User: What surface of the target does my binder cover? The target is a DsrE family protein from Sulfolobaceae, and the design is an 82-residue minibinder.

Target sequence: MKYLISVLTDPTESRSNMAKVAHAILYAIELKKNGHEVLIYFDGGGIKAVENENLRKYIDLVVKEGLIYGACGYCASPSHIGGKEKIEKIGIRLIGNEDNHLGIAELVNEGYYPIIV

Starting binder: MKRYGIEYMNVDTADFGEPKYKDFDTIDEAIDYAIEDSKTSDFMPKDFDDVYLLQSDDLALLTLKSKDKEDPDIYFIAVWEV

Predicted structure:
């Protein structure tokens, strides 16, 4: 099956939130191990996971394994959360931009089942 | 030789172990060392299964499930080329 793990949890807000983001990474790995197609999308406060120093190694791995759909470009724009340049440097494409807030509907229409973390 | 970092993480609590740095010729040697070192680490559970290894040329992640009923958490071992 096809899965989309949409990460909205900001790992910088608490240790509990960090554990939630780590579980999103775990779920992606487990789904891949079980022969599923899986993509991770960083949305809202979850875009802060991409540049988090404690998560860097884990993010780098899922990027290298081709498990990343992208990060919200609207959310990453300077007038919102920011981080656009760092996200792109890590190798994660931006979905949408400051003028175009895109969601997950396109992937759902392509048959991806969304999991919200 | 190349320098590798090794880090343990408790996925359930978001606790990170103190990273270690050692030199090896290959990432496979670093992974083997990390697995053996984890068996005697105070941070890691006393008993566990190797659940899954995911790796690239310069970065690896193992997921491990504890077999200890008093510590049933899931752990990561991360190995990366510095």
């Amino acid at each position: 099956m096809k899965y989309l793990i949409s990460v909205l949890t900001d790992p910088t807000e608490s240790r509990s939130n960090m554990a939630k983001v780590a579980h999103a990474i775990l779920y992606a790995i487990e789904l891949k191990k079980n022969g599923h197609e899986v993509l991770i999308y960083f949305d809202g406060g979850g875009i802060k996971a991409v540049e988090n120093e404690n998560l860097r190694k884990y993010i780098d791995l899922v990027v290298k394994e081709g498990l990343i759909y992208g990060a919200c470009g609207y959310c990453a724009s300077p007038s919102h959360i920011g981080g656009k340049e760092k996200i792109e440097k890590i190798g994660i494409r931006l979905i949408g931009n400051e003028d175009n807030h895109l969601g997950i509907a396109e992937l759902v229409n392509e048959g991806y089942y969304p999991i919200i973390v | 030789m190349k320098r590798y970092g090794i880090e343990y993480m408790n996925v359930d609590t978001a606790d990170f172990g103190e990273p270690k740095y050692k030199d090896f010729d290959t990432i496979d040697e670093a992974i083997d060392y990390a697995i053996e070192d984890s068996k005697t680490s105070d941070f890691m559970p006393k008993d566990f299964d190797d659940v899954y290894l995911l790796q690239s040329d310069d970065l690896a992640l193992l997921t491990l499930k504890s077999k200890d009923k008093e510590d049933p958490d899931i752990y990561f071992i991360a190995v990366w080329e510095v």

Expert: It covers a helical surface, formed mainly by target residues from R15 to N34 and from N54 to E65. The binder lays its strands and loops across a largely nonpolar patch that includes the target's A22, L26, I29, Y58 and L61, with charged residues such as R15, K33, K57 and K64 around it. All structures and binding effects discussed here are computed, not measured. Each trial is compared with the parent sequence, meaning the best design up to that point.

User: What does F76V do, on the binder's sixth strand?

Expert: F76V is predicted to bind far more weakly. The phenylalanine rests against the target's L26 and Y58, and with valine no reliable bound arrangement emerges. A short, branched side chain probably cannot fill the space the ring occupies between them.

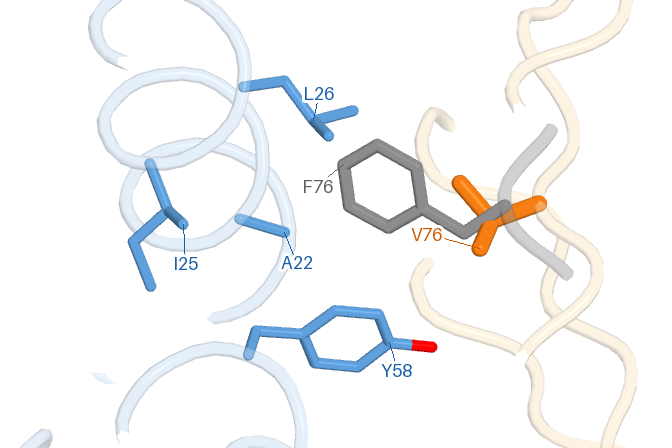
The F76V edit beside target A22, I25, L26 and Y58, with the old side chain in gray, the new one in orange and target residues in blue. Throughout, dashed lines are the polar contacts of just the one model drawn; only those that persist from model to model count as bonds in the text.

User: And D12N, in a binder loop?

Expert: D12N ranks about the same and is not kept. Aspartate hydrogen bonds to the target's H23, whereas the neutral asparagine only grazes H23 and A19. That hydrogen bond appears to contribute little.

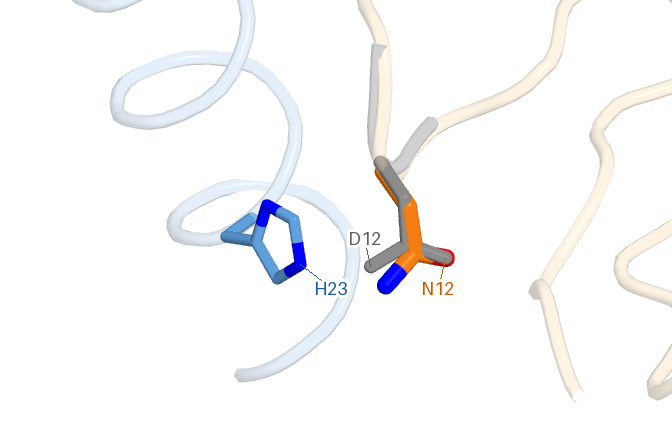
The D12N edit next to target H23.

User: What about D15M, on the second strand?

Expert: Predicted affinity hardly moves with D15M, so the parent sequence stays. A salt bridge to the target's R15 gives way to methionine lying against the same arginine. Elsewhere, binder V11 picks up target L26 and binder F76 picks up target I25. The added packing may offset the lost charge pair.

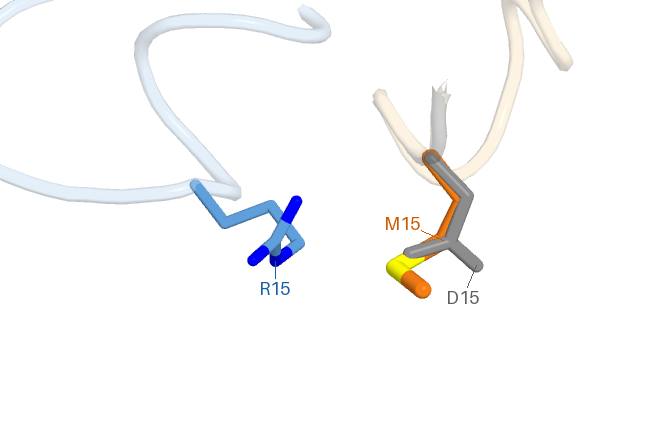
The D15M edit with target R15.

User: How does Q55I fare, on the fourth strand?

Expert: The predicted effect of Q55I is neutral, and it is not carried forward. Glutamine and isoleucine both merely brush the target's E65, so neither has much to offer the interface. Binder T63 loses its contact with target L26, at no evident cost.

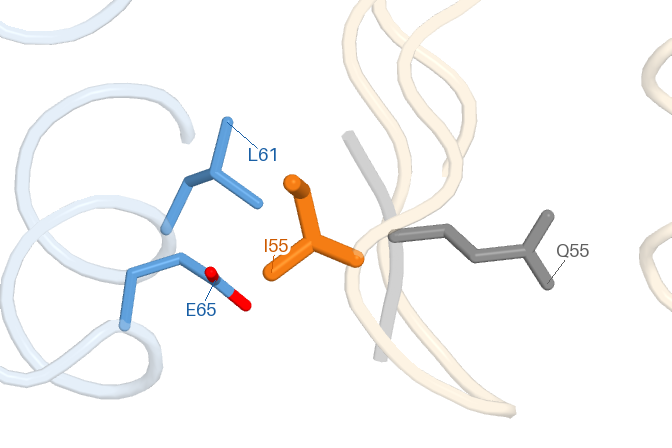
The Q55I edit near target L61 and E65.

User: What happens with Y52T, on the same strand?

Expert: Y52T ranks level with the parent sequence, so tyrosine stays. The ring lies against the target's I29 and K33, while the smaller threonine reaches only K33. The backbone of binder L53 gains a hydrogen bond to that lysine, which may compensate.

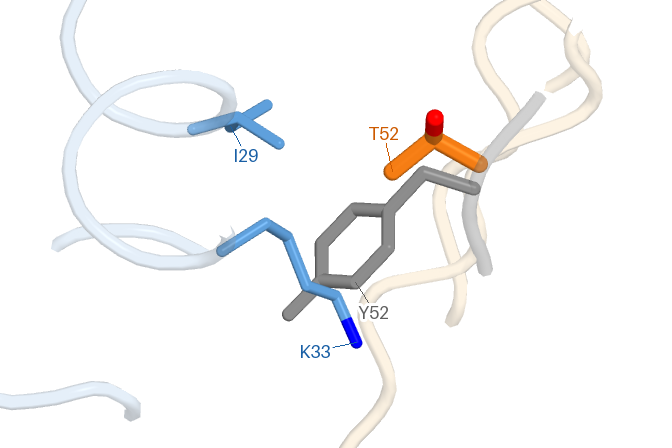
The Y52T edit beside target I29 and K33.

User: And L61Y, on the binder's fifth strand?

Expert: L61Y brings a large predicted loss. The binder's leucine nestles against Y58 and L61 of the target, and the tyrosine variant cannot be placed on the target with confidence. A bulky ring with a polar tip is probably more than this space accepts.

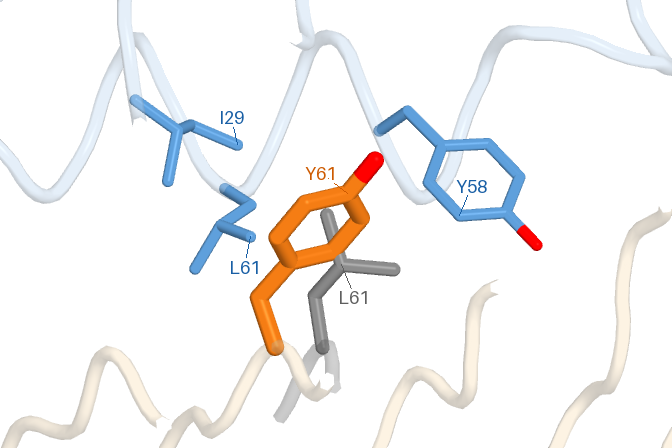
The binder's L61Y edit among target I29, Y58 and L61.

User: What does the loop edit V11Q do?

Expert: With V11Q, predicted affinity falls sharply. Valine sits against the target's A22 and H23, and glutamine leaves no dependable model of the complex. A likely reason is that a longer, polar side chain is pushed into a close nonpolar contact, where its amide would give up water without finding a partner.

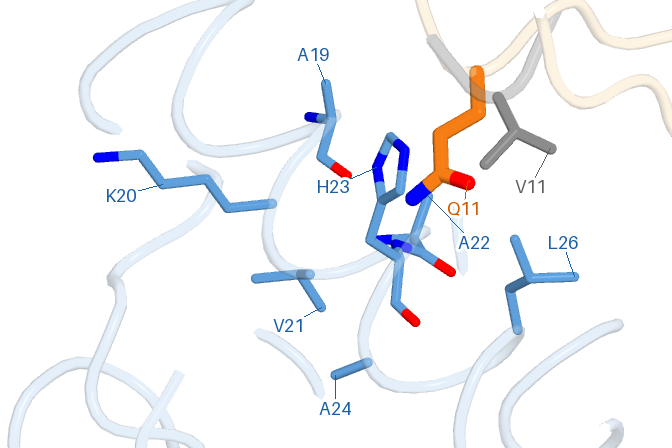
The V11Q variant laid onto the earlier design's pose, with target residues including A19, A22, H23 and L26.

User: How about D58V, in another loop?

Expert: D58V gives neither a predicted gain nor a loss, and is set aside. Aspartate forms a salt bridge with the target's K64, which valine scarcely reaches. Meanwhile binder D12 settles against target H23, and binder F76 against target I25. Salt bridges open to water are often worth little, which may be the case here.

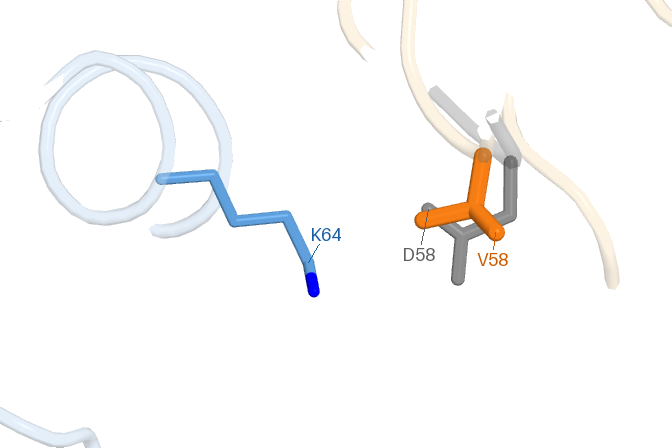
The D58V edit next to target K64.

User: What if A14D and L59I are made together?

Expert: The pair ranks far worse. On the second strand, binder A14 tucks against the target's R15, M18 and A19, and on the fifth, binder L59 meets target K57, D60 and L61. The double variant has no trustworthy placement. Crowding a charge into alanine's small space could be responsible, as could isoleucine's different branching, but this trial cannot separate them.

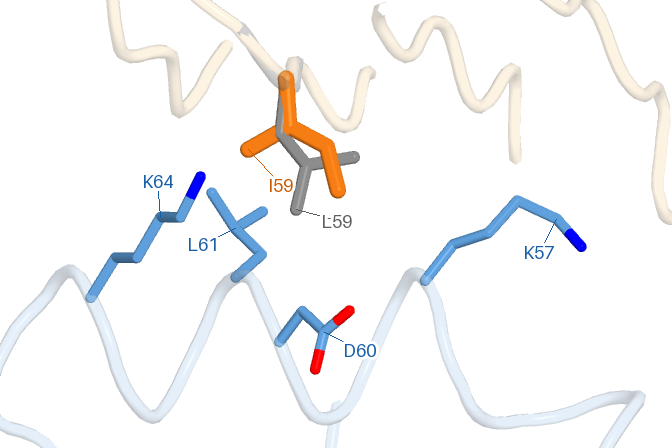
The L59I edit, with the variant laid onto the earlier design's pose, near target K57, D60, L61 and K64.

User: And F16L, on the second strand?

Expert: F16L is predicted to bind more weakly, so phenylalanine stays. Both side chains lean on the target's N54, so the contacts do not explain the difference. The broader face of the ring may simply cover this spot better.

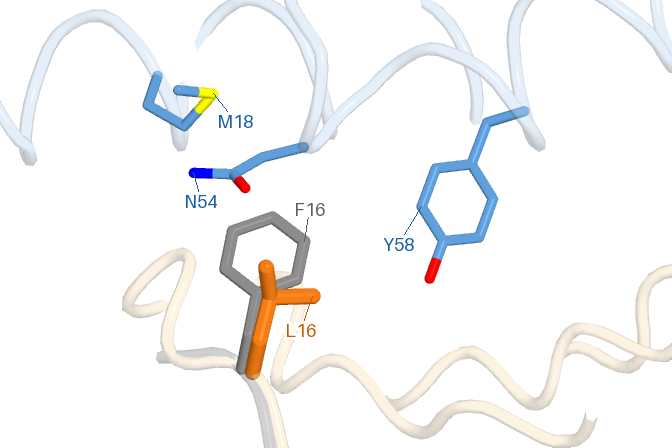
The F16L edit with target M18, N54 and Y58.

User: Back at binder position 76, what does F76Y do?

Expert: The predicted effect of F76Y is strongly negative. Phenylalanine's contacts with target L26 and Y58 give way to an uncertain complex, although the only addition is a hydroxyl. This suggests that an aromatic ring is not enough, and that the site lacks either room or a hydrogen-bond partner for the oxygen.

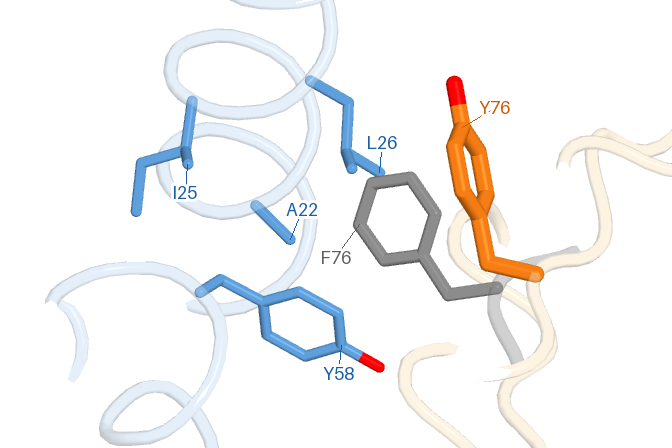
The F76Y edit among target A22, I25, L26 and Y58.

User: And F76I?

Expert: F76I ranks far worse too, leaving the starting design as the parent sequence. Isoleucine is nonpolar, like the ring that meets target L26 and Y58, yet it yields no convincing bound structure. Taken with valine and tyrosine, it implies that the site selects for size and shape as well as hydrophobicity.

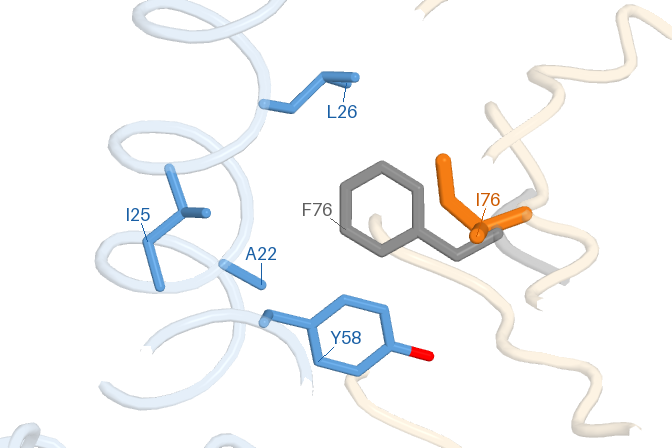
The F76I edit among target A22, I25, L26 and Y58.

User: What about I74N, nearby on the sixth strand?

Expert: I74N is predicted to bind more tightly, and this variant becomes the parent sequence. Asparagine touches the target's L26 just as isoleucine does, and binder D12 gains packing against target H23. That extra contact also appears with the neutral D58V, so the contacts offer no clear explanation. Position 74 may be exposed enough to suit a polar group.

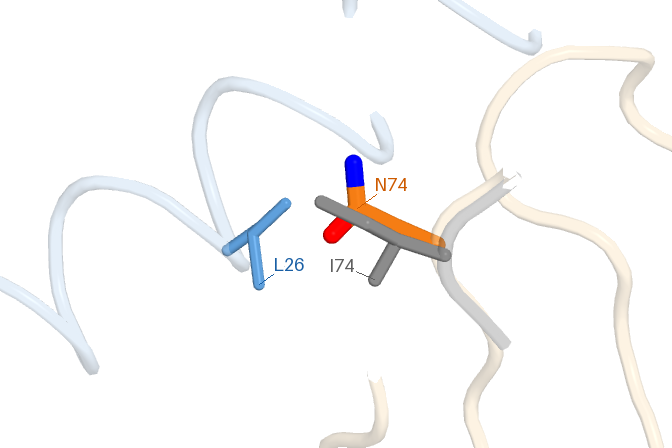
The I74N edit beside target L26.

User: How does D15E fare on that background?

Expert: D15E leaves predicted affinity essentially unchanged and is not kept. Glutamate preserves the salt bridge to the target's R15, and its longer chain also lies along the arginine. Since methionine makes no real difference either, this position seems tolerant.

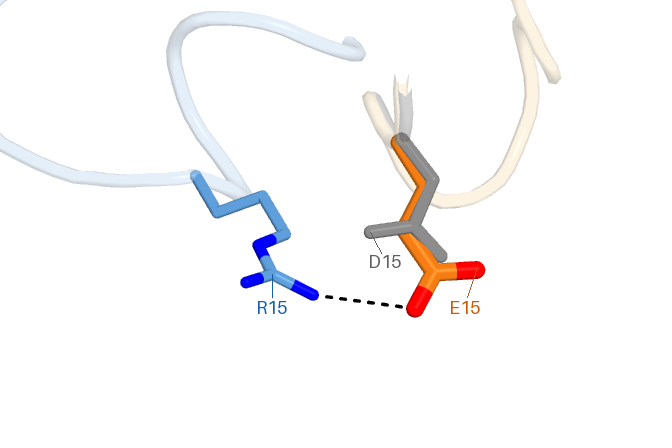
The D15E edit with target R15.

User: What does L61V do in the binder?

Expert: L61V is a predicted gain and joins I74N in the parent sequence. Valine keeps leucine's contacts with the target's Y58 and L61, though binder E7 loses its hydrogen bond to target Y58. Given the result with tyrosine, a compact side chain probably fits best here. Valine also tends to favor strands, which may help.

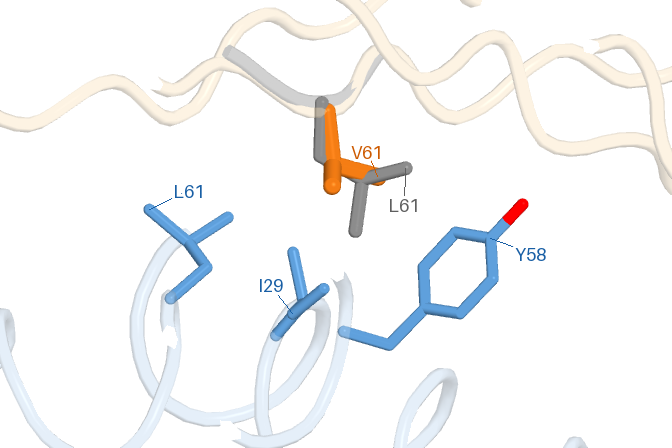
The binder's L61V edit among target I29, Y58 and L61.

User: And L53M, on the fourth strand?

Expert: Predicted affinity rises with L53M, and the edit is carried forward. Leucine has no consistent contact with the target, whereas the methionine's backbone hydrogen bonds to target K33. Its neighbor, binder Y52, leaves target I29 to rest on E30 and hydrogen bond to N34, and binder E7 regains its bond to target Y58. Because the new bond at position 53 uses the backbone, the side chain may act indirectly, by shifting how the strand sits.

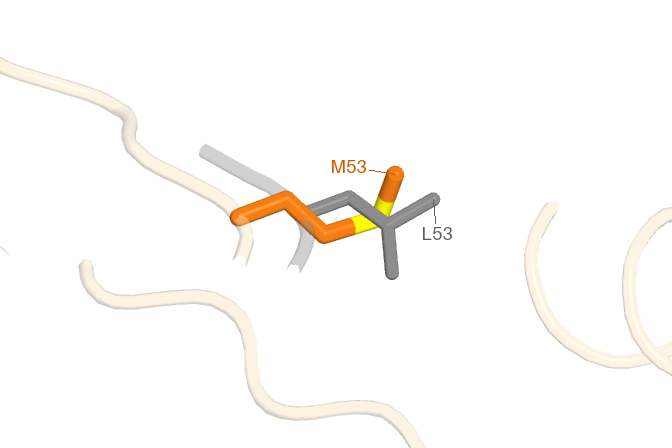
The L53M edit, with no target residue close enough to be drawn.

User: What happens with F76E?

Expert: F76E produces a large predicted loss and is dropped. In the current parent sequence, the ring is surrounded by the target's A22, I25, L26 and Y58. With glutamate, the binder finds no well-defined position on the target. Burying a charge among those side chains is probably costly, on top of losing the ring's shape.

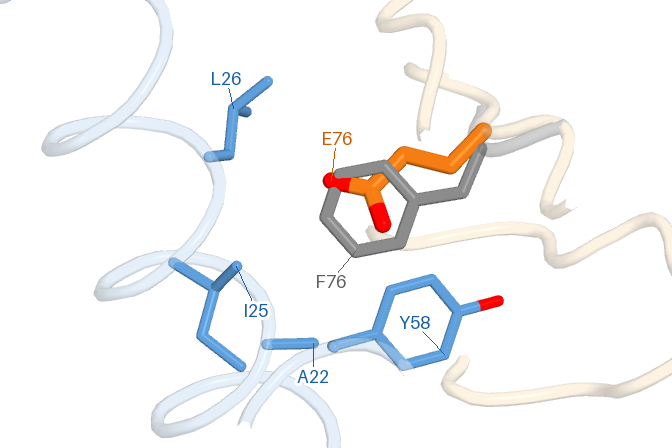
The F76E variant laid onto the earlier design's pose, with target A22, I25, L26 and Y58.

User: What about S56A and L59V together?

Expert: This pair ranks better, and both edits enter the parent sequence. At loop position 56, alanine touches the target's K64 as serine does. At 59, leucine reaches target K57, D60 and L61, while valine keeps only L61. Binder E7 again loses its hydrogen bond to target Y58, and binder D58 comes close to the like-charged target D60. These contacts do not account for the predicted gain, and neither edit can be credited alone.

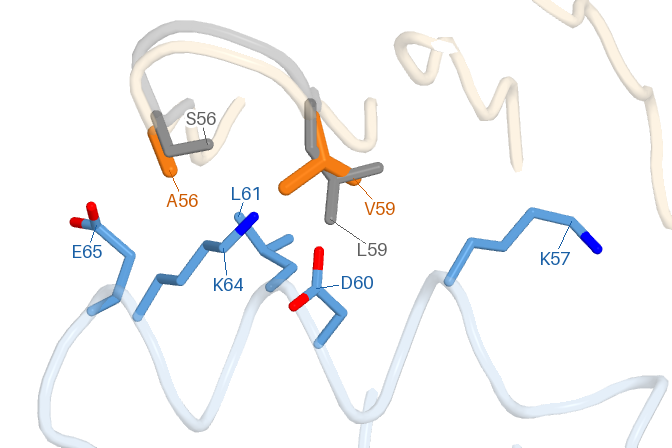
The L59V and S56A edits near target K57, D60, L61, K64 and E65.

User: Where does that leave the design?

Expert: The best design overall carries L53M, S56A, L59V, L61V and I74N. It ranks far better than the start, and its interface is predicted with confidence.

Final binder: MKRYGIEYMNVDTADFGEPKYKDFDTIDEAIDYAIEDSKTSDFMPKDFDDVYMLQADDVAVLTLKSKDKEDPDNYFIAVWEV

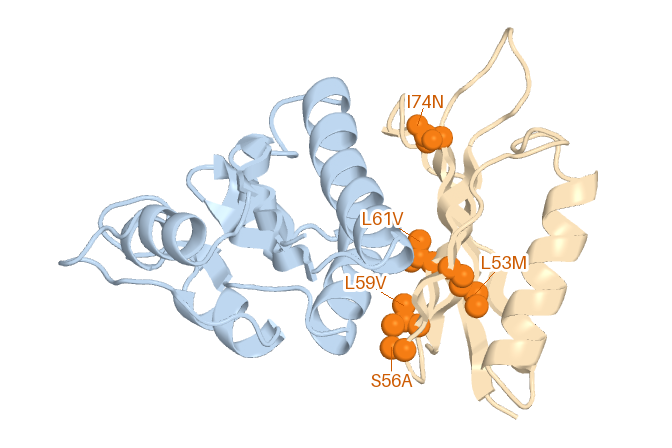
The whole final complex, with the target in pale blue, the binder in pale orange and the side chains that differ from the start as orange spheres.

User: So what does this target want from a binder?

Expert: The predictions favor closely fitted nonpolar side chains across its helices. The clearest case is phenylalanine at binder position 76, facing target A22, I25, L26 and Y58, where valine, isoleucine, tyrosine and glutamate all bring large predicted losses. At binder 61, against target I29, Y58 and L61, valine is favored over leucine, and leucine strongly over tyrosine. Binder 11 favors valine over glutamine against target A22 and H23, and binder 16 favors phenylalanine over leucine beside target M18 and N54.

Around that core, the predictions favor asparagine at binder 74, methionine at 53, and alanine at 56 together with valine at 59. Keeping alanine at 14 is prudent, although the evidence comes only from a paired edit. The polar contacts from binder positions 12, 15 and 58 to target H23, R15 and K64 look individually replaceable. What the predictions argue against is shrinking the rings at binder 16 and 76, or bringing extra bulk, polar groups or charge into the snug nonpolar contacts at 11, 61 and 76.